The target was a DNA-binding transcriptional regulator of the MarR family, from Paraburkholderia, and the sequence used may be only one domain of it. The site was a mostly helical surface, mixing hydrophobic and polar side chains, beside a short acidic loop. The binder was a nanobody.

Target sequence: MHQIAVRTDQLADAKTLGQTYLLALRGMKNLGKRLEDAFRPTGLSVLQFCIMTMLLDDSAPTVKDIATACQLEMSRVSDQVSLLARGRLIATSAPPEDRRIRRVALTEIGLNSVLQALVSWQALDVELANIFSEGAFCELAAQSSPASVRRYAGNSDRSHA

Starting nanobody: QVQLQESGGGLVQAGGSLRLSCAASGSLSRLYFMGWYRQAPGKQREFVAISYKDHTLEAGSVKGRFTISRDNAKNTVYLQMNSLEPEDTAVYYCNVFQGGRNYWGQGTQVTVSA

Predicted complex (target, then binder):
């Protein structure tokens, strides 16, 4: 008959893990708030900025590509794409072979807006470089997303919100 | 892996003008930004101007007096500084931002005498 015994060193390790986890959560919350505060004068949400930075290269990503990169539901990204397009910050197009595909690109107005927001990001990046390797923006944007994504063990949640 | 070569600093009287330039070389990505920051004695480094492709942005404190321009073929950025004031005295740093990292030049001193 096996008995599970908790030793004093295992209790201390568990307490340390719990304290570390709580500090990490608080740290992520603080970083997210600092990012939102830094972007507030630009008029862009963090999610809008994240989407727009993915448009800086030549890739012309689809809404699906953006959703996958941000780990967000396609409906959430599509809503933001529609808002940004209404504001003339981005433009969408569909290839002739499949008009259900929406490819997204910055407009000139959108590029100006992202430049203004990027200055705020560069100020944060110096502070964040030691916490995250390259790609710190993408990691921070994922943590600062307004989407609440709840993960349960062993299951993909496919229910509509 | 990015080398930055700055030039154009110096001493100038208030109201005068200077033109800074900075050439970037080395392992430049397809997506990179060039700009200028400055640091006065005892102060934090502050943003002056940034460019990406044909788009530019200048800090509010220098807008109308400083103009950034960029020659993308030469990977070179310029800062035209007009109507200089003693408060503009600082070390001016060229910056490249790419791959989530900032790369800095060694700085060039700009001194504006009253």
């Amino acid at each position: 008959m096996h008995q599970i015994a908790v030793r004093t060193d295992q209790l201390a390790d568990a307490k340390t893990l719990g304290q570390t986890y709580l500090l990490a959560l608080r740290g992520m919350k603080n970083l997210g708030k600092r990012l939102e505060d830094a972007f507030r004068p630009t008029g862009l949400s963090v999610l809008q900025f994240c989407i727009m930075t993915m448009l800086l290269d030549d890739s012309a990503p689809t809404v699906k590509d953006i959703a996958t990169a941000c780990q967000l539901e396609m409906s959430r990204v599509s809503d933001q794409v529609s808002l940004l397009a209404r504001g003339r910050l981005i433009a969408t197009s569909a290839p002739p072979e499949d008009r259900r595909i929406r490819r997204v690109a910055l407009t000139e107005i959108g590029l100006n807006s992202v430049l203004q927001a990027l200055v705020s990001w560069q100020a944060l990046d110096v502070e964040l470089a030691n916490i995250f390797s390259e790609g710190a923006f993408c990691e921070l944007a994922a943590q600062s997303s307004p989407a609440s994504v709840r993960r349960y063990a062993g299951n993909s949640d496919r229910s509509h919100a | 892996q990015v080398q930055l070569q700055e030039s154009g600093g110096g001493l100038v009287q208030a109201g005068g003008s200077l033109r800074l330039s900075c050439a970037a070389s080395g392992s430049l990505s397809r997506l990179y930004f060039m700009g200028w920051y400055r640091q006065a004695p005892g102060k934090q480094r502050e943003f002056v101007a940034i460019s990406y492709k044909d788009h530019t942005l200048e800090a509010g404190s220098v807008k109308g007096r400083f103009t950034i321009s960029r020659d993308n073929a030469k990977n070179t950025v310029y800062l035209q500084m007009n109507s200089l004031e003693p408060e503009d005295t600082a070390v001016y740093y060229c910056n490249v931002f790419q791959g989530g990292r900032n790369y800095w030049g060694q700085g060039t001193q700009v001194t504006v005498s009253a």

All structures and binding effects here were computed, and only experiments could confirm them. Residues were numbered sequentially along each chain, not by an antibody scheme. Each step mutated the baseline, the best design up to then. Mutated residues always belong to the nanobody, and their contact partners to the target.

Step 1 changed Thr56 to Arg and Leu57 to Gly in CDR2, and Gly99 to Glu in CDR3. Thr56 had no stable partner, Leu57 lay against target Gln116, and Gly99 grazed Glu134. The binder bearing these mutations was predicted to underperform the baseline by a wide margin, and could not be placed reliably. Glycine removed a packing side chain and glutamate may have repelled Glu134, but the causes could not be separated.

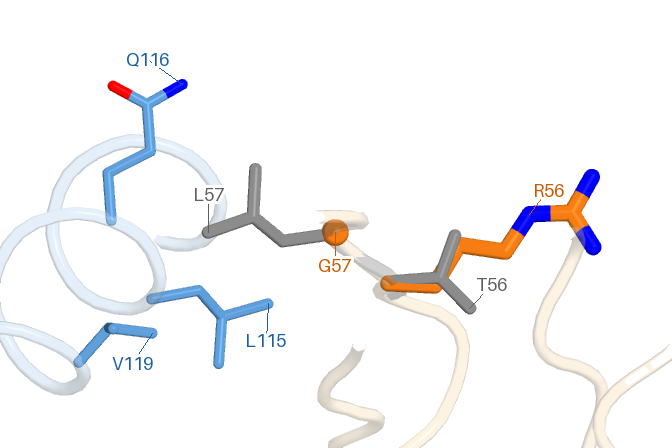
Leu57 to Gly and Thr56 to Arg, overlaid on the baseline pose near target Leu115, Gln116 and Val119, with old side chains gray, new ones orange and target residues blue. Only one of the repeated predictions is pictured each time, with dashes for its possible hydrogen bonds; some don't hold up in repeat predictions, and the text doesn't count them.

Step 2 changed Arg30 to Lys in CDR1 and Gly99 to Ser. The old residues only brushed target Asp57 and Glu134, respectively. With these mutations, the prediction showed steady binding. Neither replacement kept a lasting contact, suggesting that those light touches had contributed little.

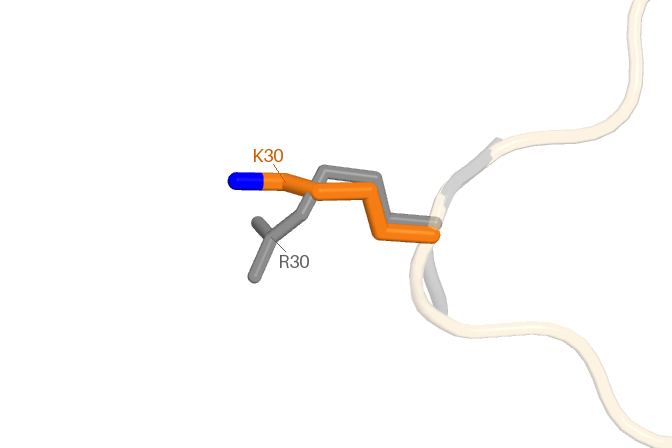
Arg30 to Lys, with the old binder overlaid on the new pose and no target residue close enough to draw.

Step 3 changed Tyr52 to Ile and Leu57 to Val, both in CDR2. Tyr52 rested on target Leu56 and Leu111 and hydrogen-bonded to the Leu56 backbone, while Leu57 met Gln116. The computed change in binding was a decrease, with no dependable binding geometry. The shorter, beta-branched replacements may have failed to reach the same surfaces.

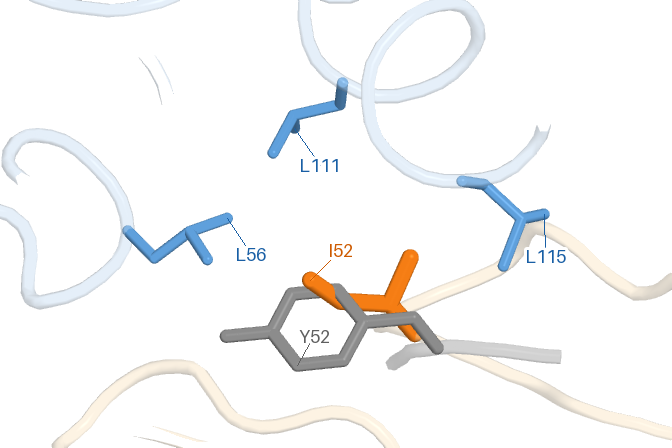
Tyr52 to Ile beside target Leu56, Leu111 and Leu115.

Step 4 changed Arg30 to Lys and Leu31 to His in CDR1, and Phe97 to Tyr in CDR3. Arg30 skimmed target Asp57, Leu31 leaned on Leu56, and Phe97 covered Leu118 and Trp121. Predicted binding stayed put. Lys30 had no partner, His31 grazed Asp58, and Tyr97 held Leu118 without Trp121. The lost contacts seemed to be peripheral.

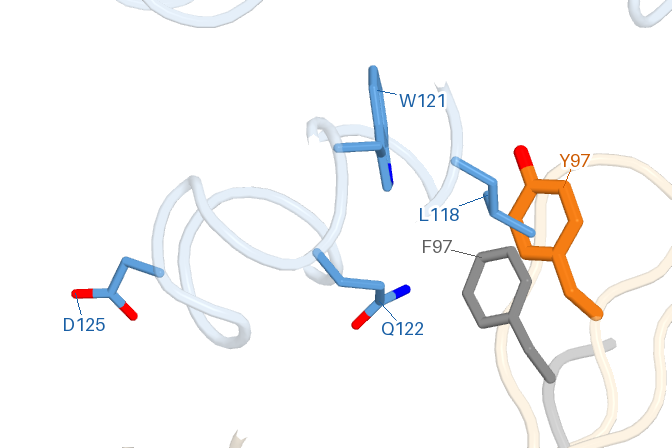
Phe97 to Tyr with target Leu118, Trp121, Gln122 and Asp125.

Step 5 changed Phe33 to Trp in CDR1 and Gly99 to Arg. Phe33 sat among target Leu56, Leu115 and Leu118, and Gly99 lightly met Glu134. This binder underperformed the baseline in the prediction, and its placement was uncertain. The larger indole may have crowded the leucines, although Arg99 could also have contributed.

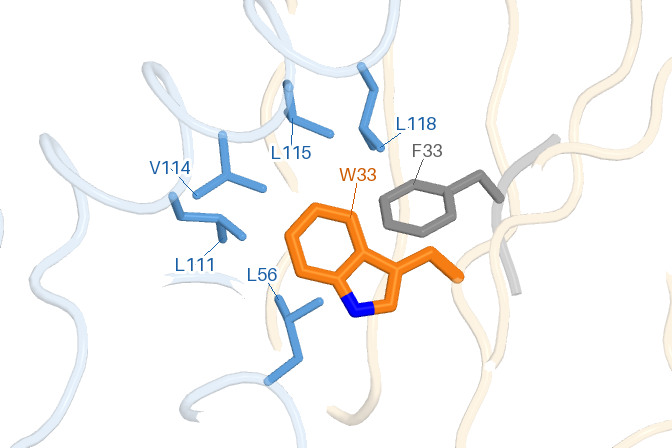
Phe33 to Trp among target Leu56, Leu111, Val114, Leu115 and Leu118.

Step 6 changed Leu31 to Phe and, in CDR3, Asn95 to Ile. Leu31 contacted target Leu56, and Asn95 hydrogen-bonded to Gln122. Introducing the pair left modelled binding about level. Phe31 lay against Asp57 and Ile95 against Gln122, so packing may have compensated for the missing hydrogen bond.

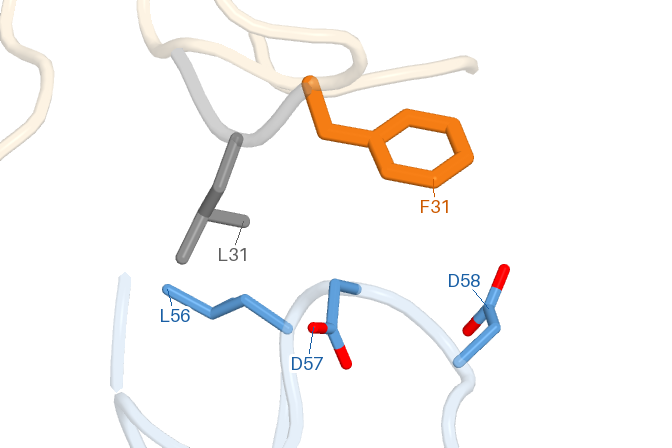
Leu31 to Phe near target Leu56, Asp57 and Asp58, with the old binder overlaid on the new pose.

Step 7 changed Arg30 to Asn, Phe97 to Ser and, also in CDR3, Asn102 to Tyr. Arg30 brushed target Asp57, Phe97 rested on Leu118 and Trp121, and Asn102 hydrogen-bonded to Gln122. The predicted change in binding was essentially none. Asn30 made no regular contact, Ser97 hydrogen-bonded to Gln122, and Tyr102 lay across Gln122 and Asp125. A ring gained at one position may have offset the ring lost at another.

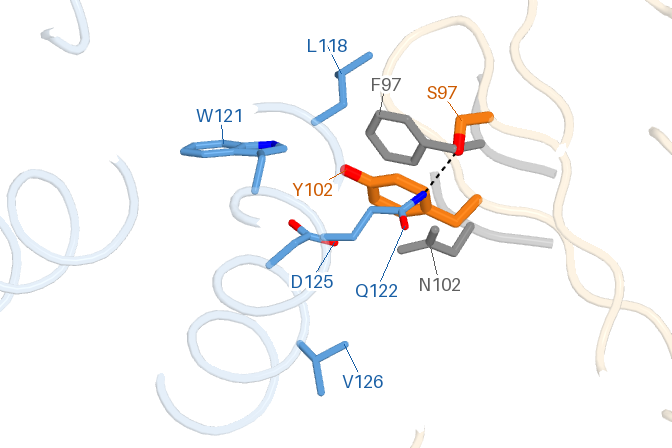
Asn102 to Tyr and Phe97 to Ser facing target Leu118, Trp121, Gln122, Asp125 and Val126.

Step 8 changed Phe33 to Arg, Phe97 to Arg and, in CDR3, Arg101 to Ser. Phe33 contacted target Leu56, Leu115 and Leu118, Phe97 contacted Leu118 and Trp121, and Arg101 had no consistent partner. Computed binding went down sharply, and no trustworthy arrangement emerged. Burying charged groups against this hydrophobic patch would probably have cost them their hydration with little in return.

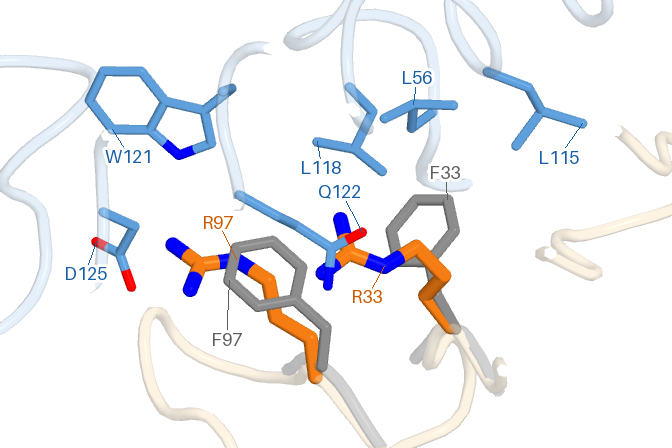
Phe33 to Arg and Phe97 to Arg, overlaid on the baseline pose near target Leu56, Leu115, Leu118 and Trp121.

Step 9 changed Gly99 to Leu and Gly100 to Phe in CDR3. Gly99 skimmed target Glu134, and Gly100 had no lasting contact. The resulting binder was predicted to perform like the baseline. Leu99 grazed Phe132, and Phe100 settled against Phe49, Trp121 and Phe132. The contacts did not explain why this added aromatic packing brought no gain.

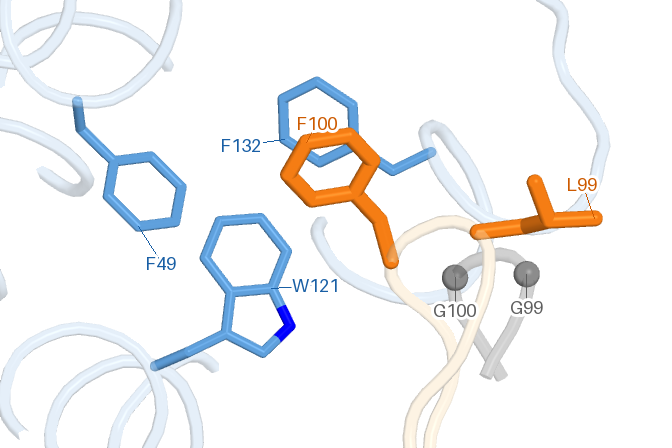
Gly100 to Phe and Gly99 to Leu with target Phe49, Trp121 and Phe132.

Step 10 changed Arg30 to Tyr and, in CDR2, His55 to Ile. Arg30 lightly touched target Asp57, while His55 hydrogen-bonded to Glu108 and leaned on Leu111. With these in place, the prediction showed looser binding and an unresolved orientation. Isoleucine cannot hydrogen-bond to a carboxylate through its side chain, a plausible cause, though Tyr30 was not tested separately.

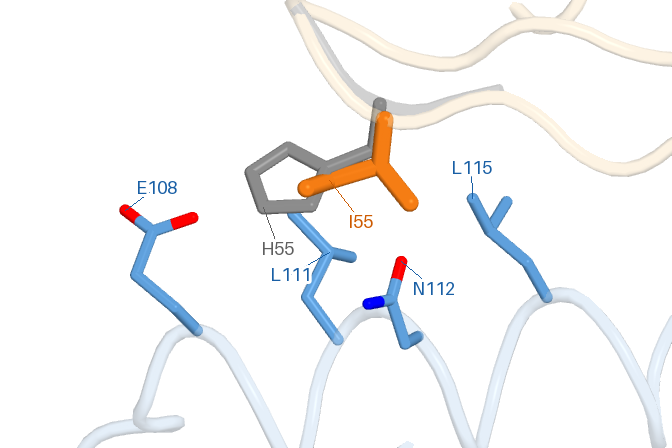
His55 to Ile, overlaid on the baseline pose near target Glu108, Leu111, Asn112 and Leu115.

Step 11 changed Tyr52 to Phe and Thr56 to Ser. Tyr52 lay on target Leu56 and Leu111 with a hydrogen bond to the Leu56 backbone, and Thr56 had no stable partner. The computed change in binding was an increase, and this design became the baseline. Phe52 kept both leucines without the hydrogen bond, Ser56 brushed Leu115, and the nanobody's framework Trp104 reached target Val126. The ring seemed to matter more than its hydroxyl, but neither mutation could be credited alone.

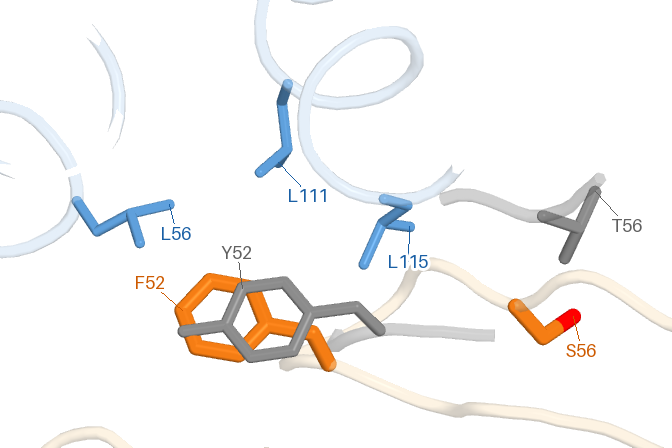
Tyr52 to Phe and Thr56 to Ser beside target Leu56, Leu111 and Leu115.

Step 12 changed His55 to Lys and Phe97 to Tyr. His55 hydrogen-bonded to target Glu108 and touched Leu111, and Phe97 covered Leu118 and Trp121. Modelled binding stayed about where it was. Lys55 formed a salt bridge with Glu108 while keeping Leu111, and Tyr97 held only Leu118. Lysine apparently could stand in for histidine, with an amine for the acid and a hydrocarbon stem for the leucine.

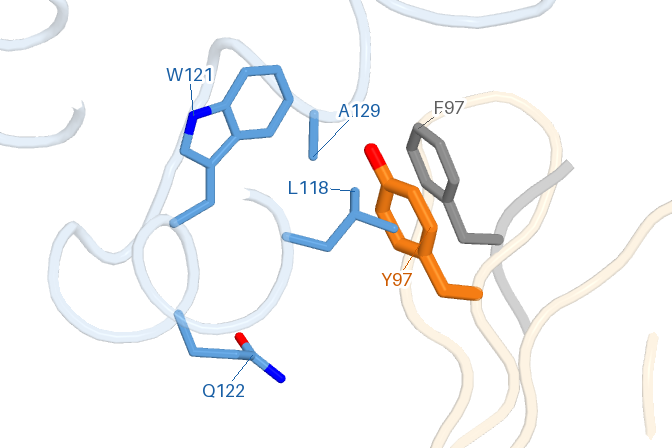
Phe97 to Tyr with target Leu118, Trp121, Gln122 and Ala129.

Step 13 changed Phe33 to Lys and Phe97 to Gln. Phe33 nestled among target Leu56, Leu115 and Leu118, and Phe97 met Leu118 and Trp121. The binder bearing both fell far below the baseline in the prediction, with no credible docking position. Since position 97 had accepted a polar residue in step 7, the charge at 33 was the likelier problem.

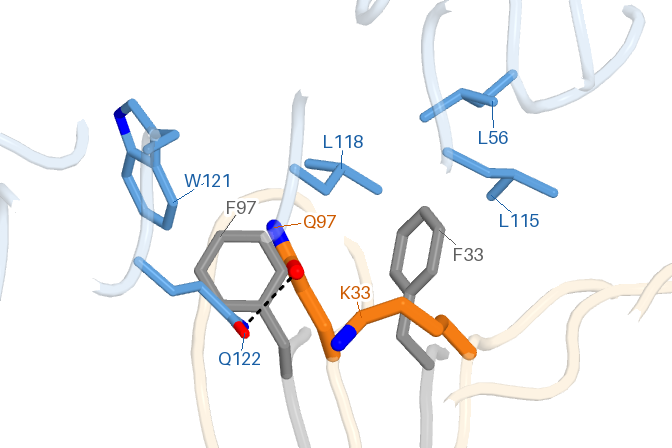
Phe97 to Gln and Phe33 to Lys near target Leu56, Leu115, Leu118, Trp121 and Gln122.

Step 14 changed Phe52 back to Tyr, and Phe97 to Tyr. Phe52 rested on target Leu56 and Leu111, and Phe97 on Leu118 and Trp121. These mutations gave steady predicted binding. Tyr52 kept Leu56 and regained its backbone hydrogen bond but lost Leu111. Tyr97 contacted Leu118, Trp121 and Gln122 and hydrogen-bonded to Trp121. Either ring seemed acceptable at 52, which cautioned against attributing step 11 to the hydroxyl's removal.

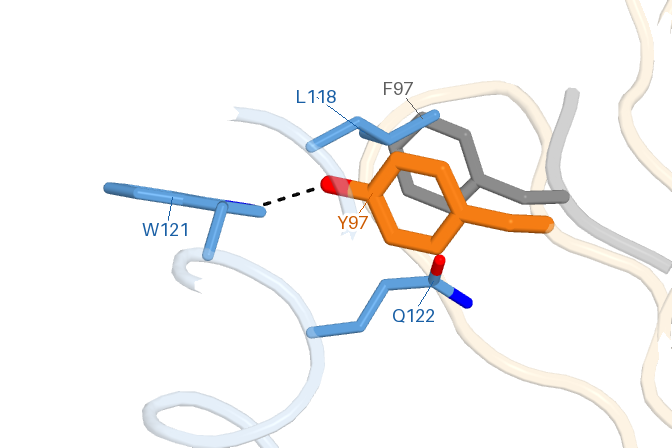
Phe97 to Tyr against target Leu118, Trp121 and Gln122.

Step 15 changed Leu31 to Tyr and Gly100 to Tyr. In this baseline, Leu31 lay against target Asp57, and Gly100 grazed Trp121 and Cys138. The computed change in binding was negligible. Tyr31 kept Asp57 and hydrogen-bonded to Asp58, Tyr100 hydrogen-bonded to Thr53, and the nanobody's Arg101 formed a salt bridge with target Asp157. Such outlying polar contacts may gain little over contact with water.

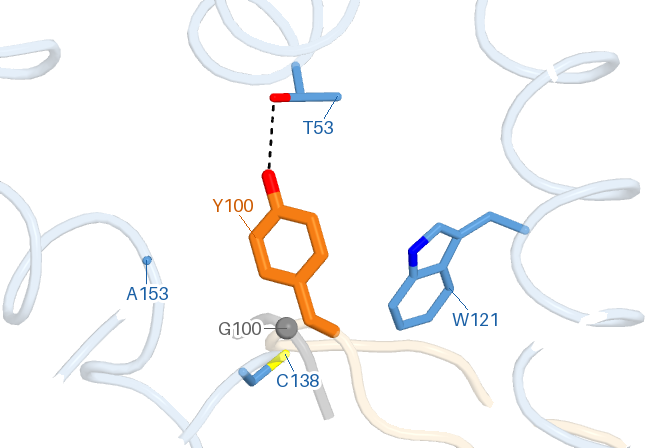
Gly100 to Tyr near target Thr53, Trp121, Cys138 and Ala153.

Step 16 changed Arg30 to His, Ser56 to Trp and Phe97 to Asn. Arg30 now had no regular partner, Ser56 brushed target Leu115, and Phe97 covered Leu118 and Trp121. Predicted binding stayed put. His30 skimmed Asp57, Trp56 only grazed Leu115, and Asn97 lightly met Leu118 and Gln122, while the nanobody's Asn102 packed against Gln122. Position 56 seemed roomy, and a ring at 97 again appeared dispensable.

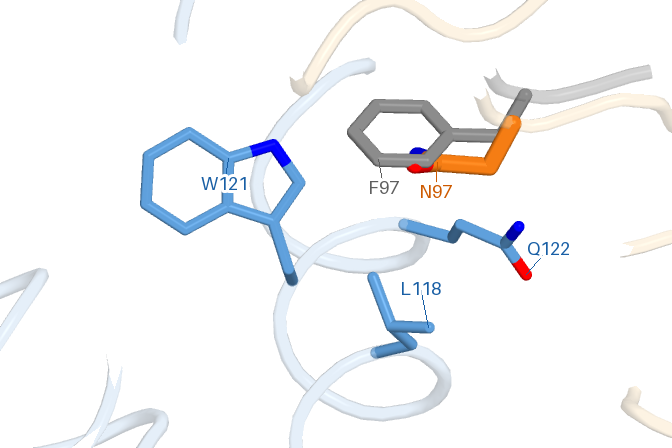
Phe97 to Asn facing target Leu118, Trp121 and Gln122.

Step 17 changed Phe33 to Ile, Phe97 to Tyr and Asn102 to Trp. Phe33 contacted target Leu56, Leu115 and Leu118, Phe97 contacted Leu118 and Trp121, and Asn102 hydrogen-bonded to Gln122 and Asp125. This binder was predicted to outperform the baseline and replaced it. Ile33 sat on Leu115, Tyr97 on Leu118, and Trp102 on Leu118 and Gln122.

The nanobody's Ile50 and Phe52 also closed onto target Leu115, and its Leu31 reached Asp58. Its Lys53 and Asn95 lost hydrogen bonds to the target's Leu56 backbone and Gln122, respectively, and Trp104 left Val126. A smaller residue at 33 may have let neighbors approach while the indole covered Leu118, but no variant isolated either effect.

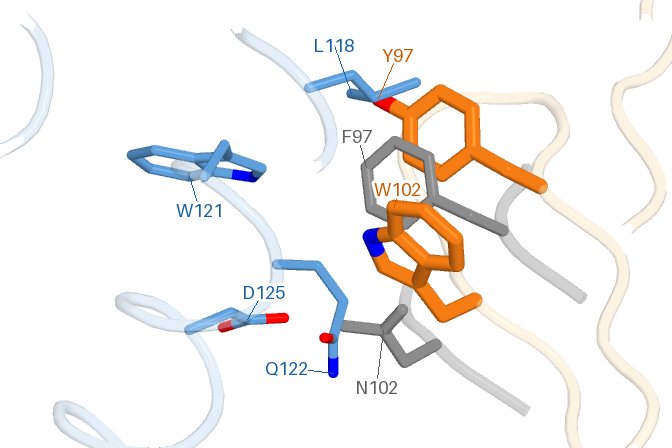
Asn102 to Trp and Phe97 to Tyr with target Leu118, Trp121, Gln122 and Asp125.

Step 18 changed His55 to Lys and Asn95 to Thr. His55 hydrogen-bonded to target Glu108 and leaned on Leu111, and Asn95 no longer had a stable partner. With these mutations, the prediction showed tighter binding, and the design became the baseline. Lys55 lay along Glu108 and Leu111 and formed a salt bridge with Glu108, while Thr95 made no lasting contact. The charge pair may have helped, but it had brought no gain in step 12, so the changed surroundings or Thr95 could have mattered.

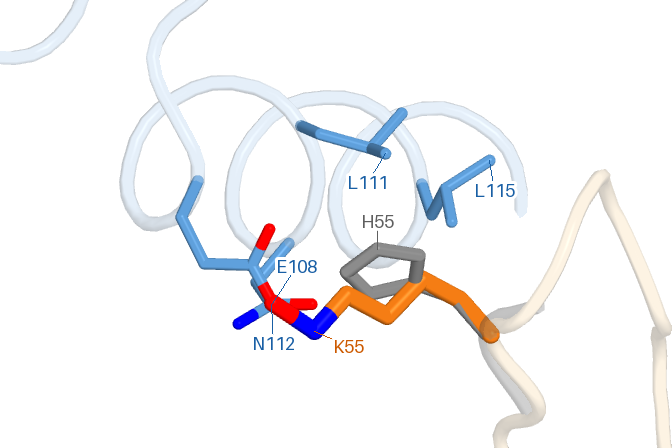
His55 to Lys beside target Glu108, Leu111, Asn112 and Leu115.

That design was the best overall, carrying Phe33 to Ile, Tyr52 to Phe, His55 to Lys, Thr56 to Ser, Asn95 to Thr, Phe97 to Tyr and Asn102 to Trp. It was predicted to bind far better than the start, with moderate confidence in its interface.

Final nanobody: QVQLQESGGGLVQAGGSLRLSCAASGSLSRLYIMGWYRQAPGKQREFVAISFKDKSLEAGSVKGRFTISRDNAKNTVYLQMNSLEPEDTAVYYCTVYQGGRWYWGQGTQVTVSA

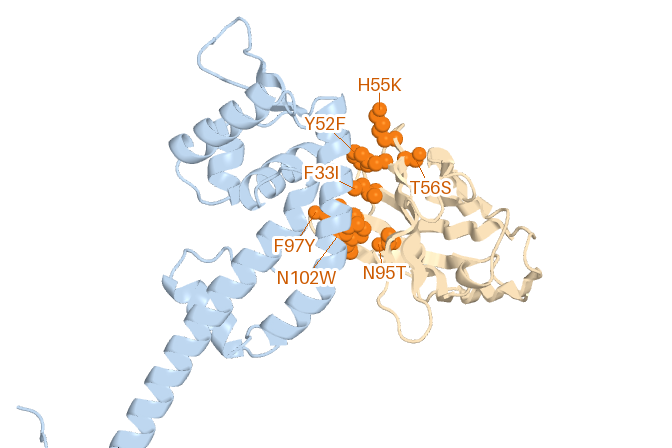
The final complex, with the target pale blue, the binder pale orange and side chains that differ from the start as orange spheres.

Overall, the predictions favored hydrophobic cover for the target's leucines, with complementary charges at the edges. The nanobody's Ile33, Ile50 and Phe52 converged on target Leu115, with Phe52 also covering Leu56 and Leu111. Tyr97 and Trp102 covered Leu118, and Trp102 hydrogen-bonded to Gln122. Framework Tyr37 and Trp104 also met Gln122, Phe47 met Val119, and Leu57 met Gln116. At the edges, Lys55 paired with target Glu108 and Lys53 with Asp58, while Arg30 hydrogen-bonded to the Asp57 backbone.

The favored pattern was a moderately sized hydrophobic side chain at 33, an aromatic ring at 52, a hydrogen-bond donor or positive charge at 55, leucine at 57 and a large aromatic at 102. Positions 31, 97 and 100 accepted varied residues, and extra peripheral contacts did not reliably help. The predictions argued against charge or greater bulk at 33, isoleucine at 52 or 55, and shortening Leu57, although each of these was only ever tried alongside other mutations.